# A minibinder against an AP2 domain-containing protein

A phenylalanine on one of the target's strands offered an aromatic face to the binder, with aliphatic side chains, arginines and a histidine elsewhere in the site. The target was an AP2 domain-containing protein from Verrucomicrobiae, possibly a single domain of it. All structures and binding effects below came from computation, not experiment.

Target sequence: MSQPDPNYAIARIDLPDAGTHGWQVRLQRRGIKYAKFFGDRVHGHPEHALLAARRWRNALLEKLTDQARICERSPRNSSGVVGVSKITVSAANGTTYHFWQATWSPAPGQRRCVKFSIKRYGDREAFQRAVEARTEGIND

Starting binder, 68 residues: SDFKKLENAAKKVKNAKDLKKFEKLVEKFKKKYGKKGLKKFLKYLEKDLGPKSEYYQNMQTVVVDAIQ

Predicted structure:
């Protein structure tokens, strides 16, 4: 819903000695720091730099919100467990292999996945291992 | 020079591990030369790489974060 501070996570930077003027986004989530500087000169004007900082911040916040939804539930996840799905992989000779796959995003721009063979573990055990692996991955 | 060493370390950044190494070198540089030294380093980088270089902008982010 509405936020009271349009400049949330954005700080004005003025370092006259370095000739550096702009806005810096700084955000920390799940122990990971995210930062990006938006210079007045690069963007042509302080207000343009601020708008760029806001766009980047908003995109980052959306990405971090999507990570939380992946951790809790995926809209396309038939298993009912977010980030855990059954996949089929076909080899060139036509042989198919079935896995339970866990996926998550430990940081923006990163995806991790791990697969557990249904042939090796059986359907129930492979699923339980995938759920456990995802739960541990998102808590790290 | 210490300026050149720090710049060369920044040029080697290819991944998250390299970035973390560069951040640590910036902190070590800050301990030796203070925030004033980091401000001079920013001026050096801008002159050498240009203000619109994406490489400069990436290093600028790290150095500004260390100053603040």
């Amino acid at each position: 819903m509405s936020q009271p501070d349009p400049n949330y996570a954005i700080a004005r930077i003025d370092l006259p000695d370095a000739g550096t003027h702009g806005w810096q986004v700084r955000l920390q989530r799940r122990g990971i720091k995210y930062a990006k500087f938006f210079g007045d000169r690069v963007h042509g004007h302080p207000e343009h730099a601020l708008l760029a900082a806001r766009r980047w911040r908003n995109a980052l916040l959306e990405k971090l919100t999507d990570q939380a939804r992946i951790c809790e539930r995926s809209p396309r996840n038939s298993s009912g467990v977010v980030g855990v799905s059954k996949i089929t992989v076909s080899a060139a000779n036509g042989t198919t292999y079935h896995f339970w796959q866990a996926t998550w995003s430990p940081a923006p721009g990163q995806r991790r996945c791990v697969k557990f063979s249904i042939k090796r573990y059986g359907d129930r055990e492979a699923f339980q291992r995938a759920v456990e692996a995802r739960t541990e991955g998102i808590n790290d | 020079s210490d300026f050149k060493k720090l710049e060369n370390a920044a040029k080697k950044v290819k991944n998250a591990k390299d970035l973390k190494k560069f951040e640590k070198l910036v902190e070590k540089f800050k301990k030796k030369y203070g925030k004033k030294g980091l401000k001079k380093f920013l001026k050096y980088l801008e002159k050498d790489l240009g203000p619109k270089s994406e490489y400069y902008q990436n290093m600028q982010t790290v150095v500004v974060d260390a100053i603040q």

The binder used mainly its third and fourth helices. Helix 3 lay against the target's Asp17, Ala18 and Arg41, while helix 4 crossed strand residues including Ile13, Gln24 and Phe37. Each round made substitutions in the template, meaning the best design up to that point.

## Helix 4 and the target's strands

In round 1, predicted affinity for the Val64 to Met variant went down. The binder's valine had packed against the target's Ile13, Gln24 and Phe37, whereas the methionine variant could not be placed with confidence. A short, branched side chain may have fitted this surface better than a long, flexible one.

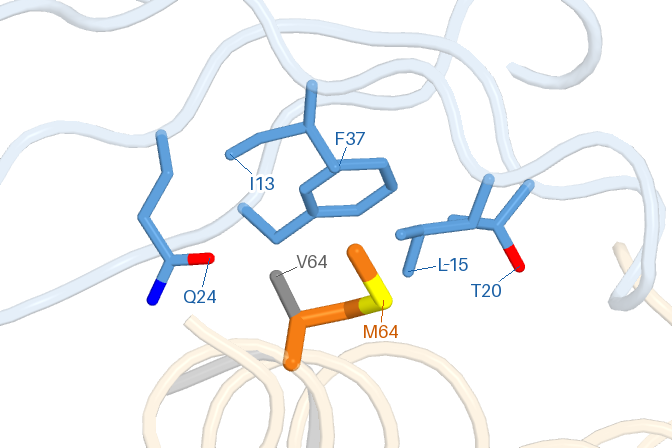
Val64 to Met, overlaid on the earlier pose near target Ile13, Gln24 and Phe37, with the old side chain gray, the new one orange and target residues blue. Throughout, dashed lines are the polar contacts of just the one model drawn; the text goes by what most predictions agree on, which may be fewer bonds.

In round 2, the binder with Thr61 to Lys was predicted to underperform the template. Threonine had rested on the target's Ala35 and Lys36, with hydrogen bonds to Gln24 and the Phe37 backbone. The variant had no reliable pose. Lysine probably could not reproduce such short-range bonding, and it would have brought positive charge near target Lys36.

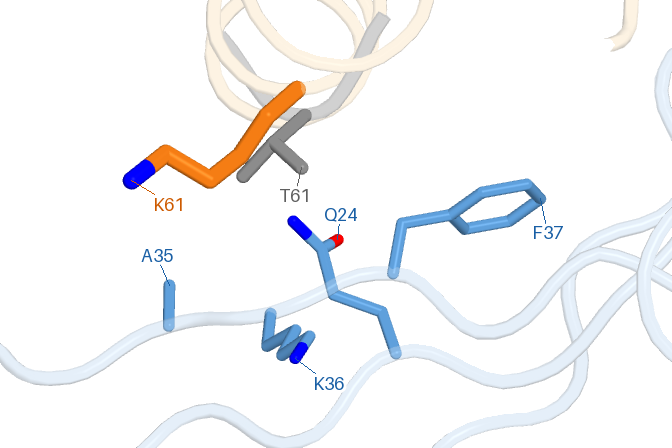
Thr61 to Lys beside target Gln24, Ala35, Lys36 and Phe37.

## The connecting loop and its flanking helices

In round 3, Gly50 to Lys was predicted to strengthen binding, and the variant became the template. This loop glycine had made no steady contact, and the lysine sat near the like-charged target Arg41, which did not explain the gain. The pose shifted, however. Binder Glu46 gained a hydrogen bond to target Thr20, and binder Gln57 left target Val42 for Lys36 and the Phe37 backbone. Binder Lys39 lost touch with target Asp17 and Ala18. Any benefit was probably indirect.

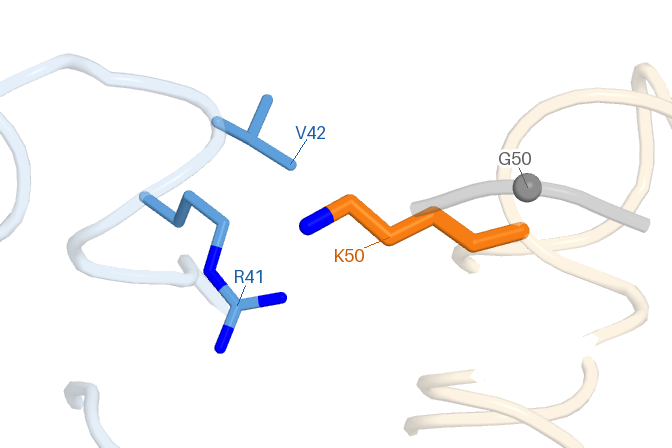
Gly50 to Lys near target Arg41 and Val42.

Round 4 combined Glu46 to Asp, Gln60 to Tyr and Asp65 to Ser, and the expected effect on affinity was detrimental. In the template, these positions had respectively hydrogen-bonded to target Thr20, packed on Phe37 and formed salt bridges with Arg26 and Lys33. No dependable pose emerged. Shorter reach at 46, added bulk at 60 or lost charge at 65 could each have contributed.

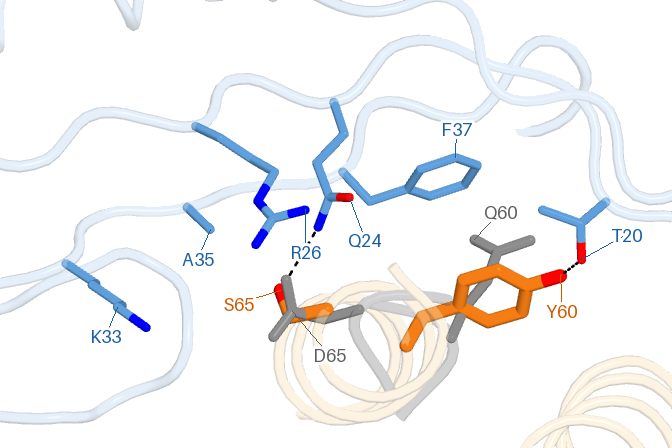
Asp65 to Ser and Gln60 to Tyr, with target Gln24, Arg26, Lys33 and Phe37.

Round 5 gave the binder Gln57 to Glu, and in the model it outperformed the template by a wide margin. Glutamine had contacted target Lys36 and the Phe37 backbone. Glutamate instead hydrogen-bonded to the target's Gly39 backbone and His43, and packed against Val42 and His43. A carboxylate accepts hydrogen bonds through both oxygens, which plausibly suited a backbone NH and a histidine close together. Binder Tyr56 also engaged target Arg41 and Val42, while Thr61 and Val64 lost contacts with target Gln24. Glu57 was carried forward.

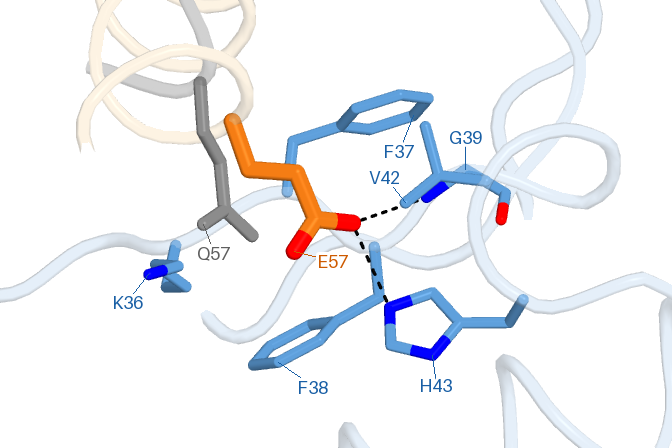
Gln57 to Glu among target Lys36, Phe37, Gly39, Val42 and His43.

In round 6, the Leu42 to Phe variant was compared with the template, and its predicted binding was far worse. The helix 3 leucine had packed on target Ala18 and Thr20, and the ring additionally reached Gly19 and Phe37. Binder Lys39 gained a salt bridge to target Asp17, but Glu46 lost its hold on target Gly19 and Thr20, and Gln68 left target Ile13. The rigid ring seemed to make its extra contacts at the expense of more useful ones.

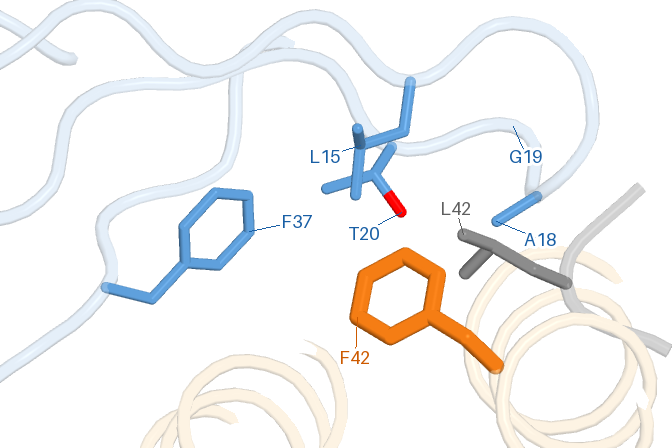
Leu42 to Phe against target Ala18, Gly19, Thr20 and Phe37.

## Around the target's Phe37 and His43

In round 7, predicted affinity fell sharply with Leu42 to Lys, Glu57 to Gln and Gln68 to Phe together. The model could not settle on a pose. The substitutions put charge where leucine had packed, removed the carboxylate facing target Gly39 and His43, and set a ring at the binder's end, which had touched target Ile13. Their separate effects were unresolved.

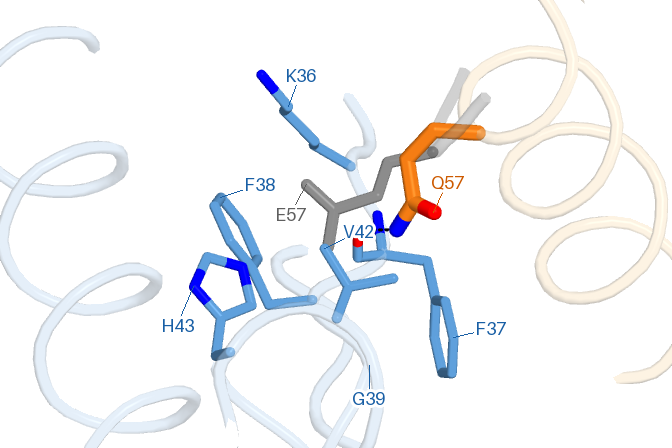
Glu57 to Gln near target Gly39, Val42 and His43.

In round 8, the binder with Glu57 to Tyr was expected to bind far less well than the template, and its placement was uncertain. Tyrosine can form hydrogen bonds, but its hydroxyl sits beyond a bulky, uncharged ring. It probably could not meet the target's Gly39 backbone and His43 as glutamate had.

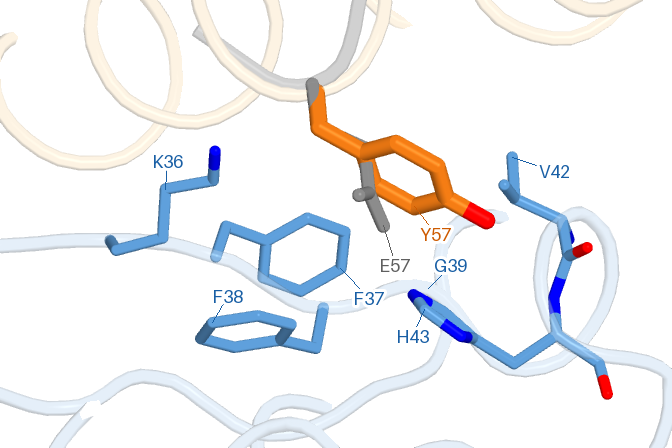
Glu57 to Tyr, overlaid on the earlier pose by target Gly39, Val42 and His43.

In round 9, Glu57 to Gln, Gln60 to Lys and Val64 to Ile were together predicted to weaken binding greatly. The pose moved, and Gln57 only grazed target Phe37, without the glutamate's hydrogen bonds. Lys60 still packed on Phe37 but approached the positive target Arg41, which lost its hydrogen bonds with binder Glu46 and Tyr56. Ile64 added target Thr20 and Gln24 to the valine's partners, Ile13 and Phe37. Broader packing apparently did not offset the polar losses, though no substitution was isolated.

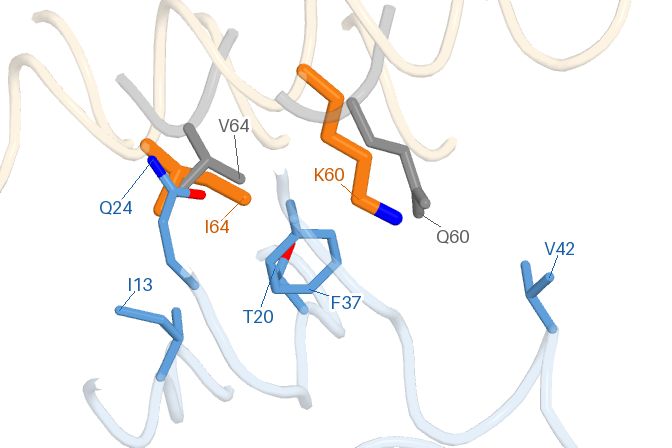
Val64 to Ile and Gln60 to Lys, with target Ile13, Thr20, Gln24 and Phe37.

Round 10 tried Glu57 to Met, and the computed effect on affinity was strongly detrimental. No trustworthy pose was found. Methionine has roughly glutamate's reach but is neutral and a poor hydrogen-bond partner, suggesting that packing on target Val42 could not replace the bonds to Gly39 and His43.

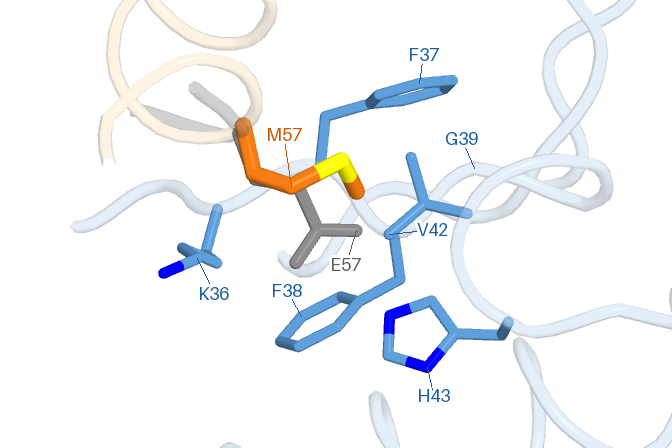
Glu57 to Met, overlaid on the earlier pose by target Gly39, Val42 and His43.

In round 11, the binder carried Gln60 to Tyr alone and fell far short of the template in predicted binding. Glutamine had lain against target Phe37, but the tyrosine variant lacked a convincing pose. Although aromatic rings often pair well, there may have been too little room for another here.

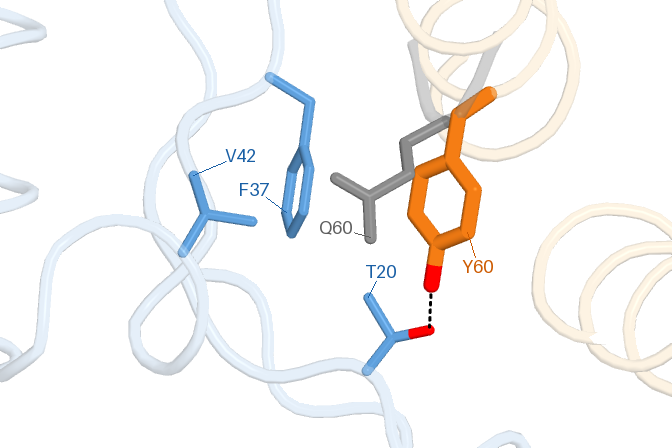
Gln60 to Tyr beside target Thr20, Phe37 and Val42.

## Contacts from the target's Ala18 to Arg41

The round 12 variant, with Glu46 to Lys, Tyr56 to Ile and Glu57 to Phe, was judged far worse in modelled binding. Its position on the target was unresolved. Glu46 had formed a salt bridge with target Arg41 and Tyr56 a hydrogen bond to it, and neither replacement could supply those side-chain interactions. Phenylalanine likewise lacked Glu57's acceptors. Any of these changes could have mattered.

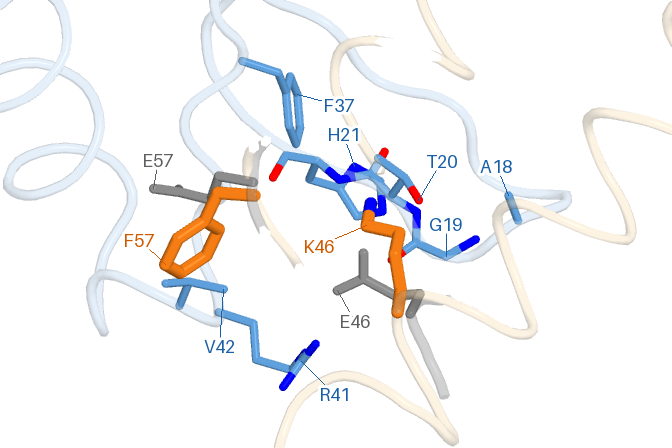
Glu57 to Phe and Glu46 to Lys, overlaid on the earlier pose near target Thr20, Phe37, Arg41 and Val42.

In round 13, predicted affinity went up for the variant with Leu42 to Met, Val62 to Ala and Asp65 to Thr. Methionine kept leucine's packing on target Ala18 and Thr20, and binder Glu46 added packing on Thr20. Position 62 made no steady contact before or after. Thr65 traded the aspartate's salt bridge to target Arg26 for a hydrogen bond to Gln24. A more pliable side chain at 42 or the new bond may have helped, but the credit could not be divided. All three passed into the template.

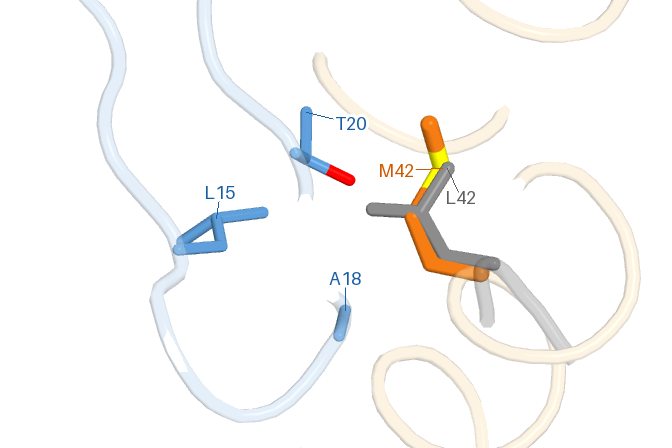
Leu42 to Met against target Leu15, Ala18 and Thr20.

In round 14, the binder with Met42 to Pro, Glu46 to Tyr and Ile67 to Met was predicted to trail the template badly. Proline, which tends to distort helices, kept target Ala18 but lost Thr20. Tyr46 merely packed on target Arg41, without glutamate's salt bridge or hydrogen bonds, and binder Tyr56 lost its bond to that arginine. Position 67 only brushed target Leu15 either way, so the helix 3 substitutions were the likelier causes.

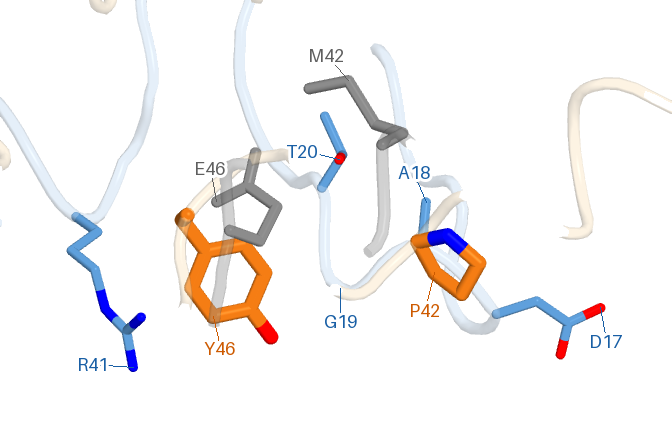
Glu46 to Tyr and Met42 to Pro, with target Ala18, Gly19, Thr20 and Arg41.

In round 15, Met42 to Ala, Pro51 to Ser and Val64 to Phe were predicted to weaken binding severely, and no clear pose remained. Alanine may have been too short to cover target Ala18 and Thr20, and phenylalanine too large beside Ile13 and Phe37. The loop proline had hardly touched target Arg41 and Val42, though it could have stiffened the turn.

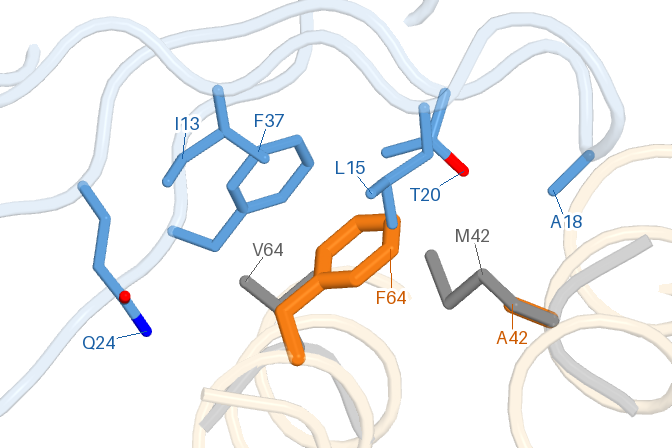
Val64 to Phe and Met42 to Ala, overlaid on the earlier pose near target Ile13, Ala18, Thr20 and Phe37.

Round 16 brought Glu46 to Ala, Glu57 to Leu and Val64 to Tyr, with a large expected loss of affinity. The variant could not be positioned reliably. It lacked the carboxylates that had engaged target Thr20, Arg41, Gly39 and His43, and it added bulk beside Ile13 and Phe37. These effects could not be separated.

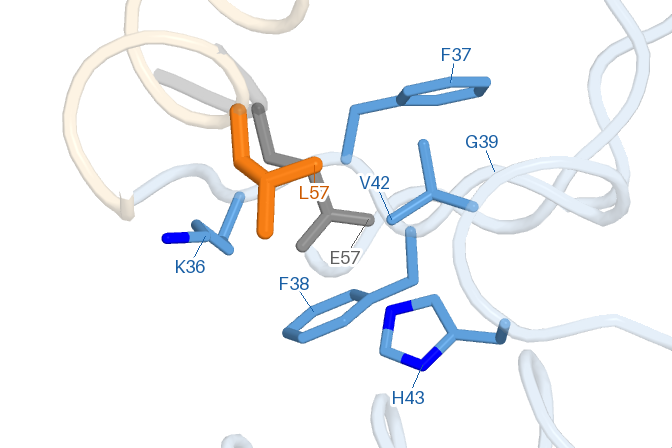
Glu57 to Leu, overlaid on the earlier pose by target Gly39, Val42 and His43.

## The interface as a whole

The best design came from round 13 and carried Leu42 to Met, Gly50 to Lys, Gln57 to Glu, Val62 to Ala and Asp65 to Thr. It was predicted to bind far better than the starting binder, with a confidently modelled interface.

Final sequence: SDFKKLENAAKKVKNAKDLKKFEKLVEKFKKKYGKKGLKKFMKYLEKDLKPKSEYYENMQTAVVTAIQ

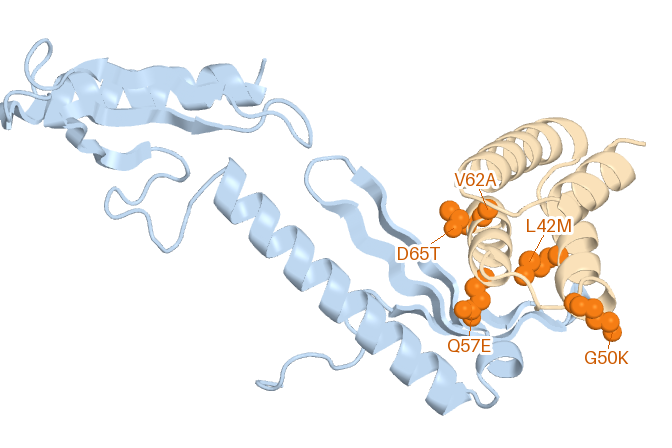
The final complex, with the target pale blue, the binder pale orange and side chains that differed from the start as orange spheres.

The predictions most clearly favored glutamate at binder position 57, facing the target's Gly39 backbone and His43. They also favored keeping Glu46 against target Thr20 and Arg41, and Tyr56 against Arg41 and Val42, although those two were only changed alongside other positions.

Around target Phe37, the preferred binder side chains were modest in size: Gln60, the hydrogen-bonding Thr61 and the compact Val64. Position 42 suited a medium aliphatic residue, leucine or methionine, over target Ala18 and Thr20. Position 65 accommodated a threonine bonded to target Gln24, and Lys50 appeared to help indirectly. The predictions argued against aromatic rings at 42, 57 and 60, lysine at 61, methionine at 57 or 64, and extra packing gained at the cost of the glutamates' hydrogen bonds.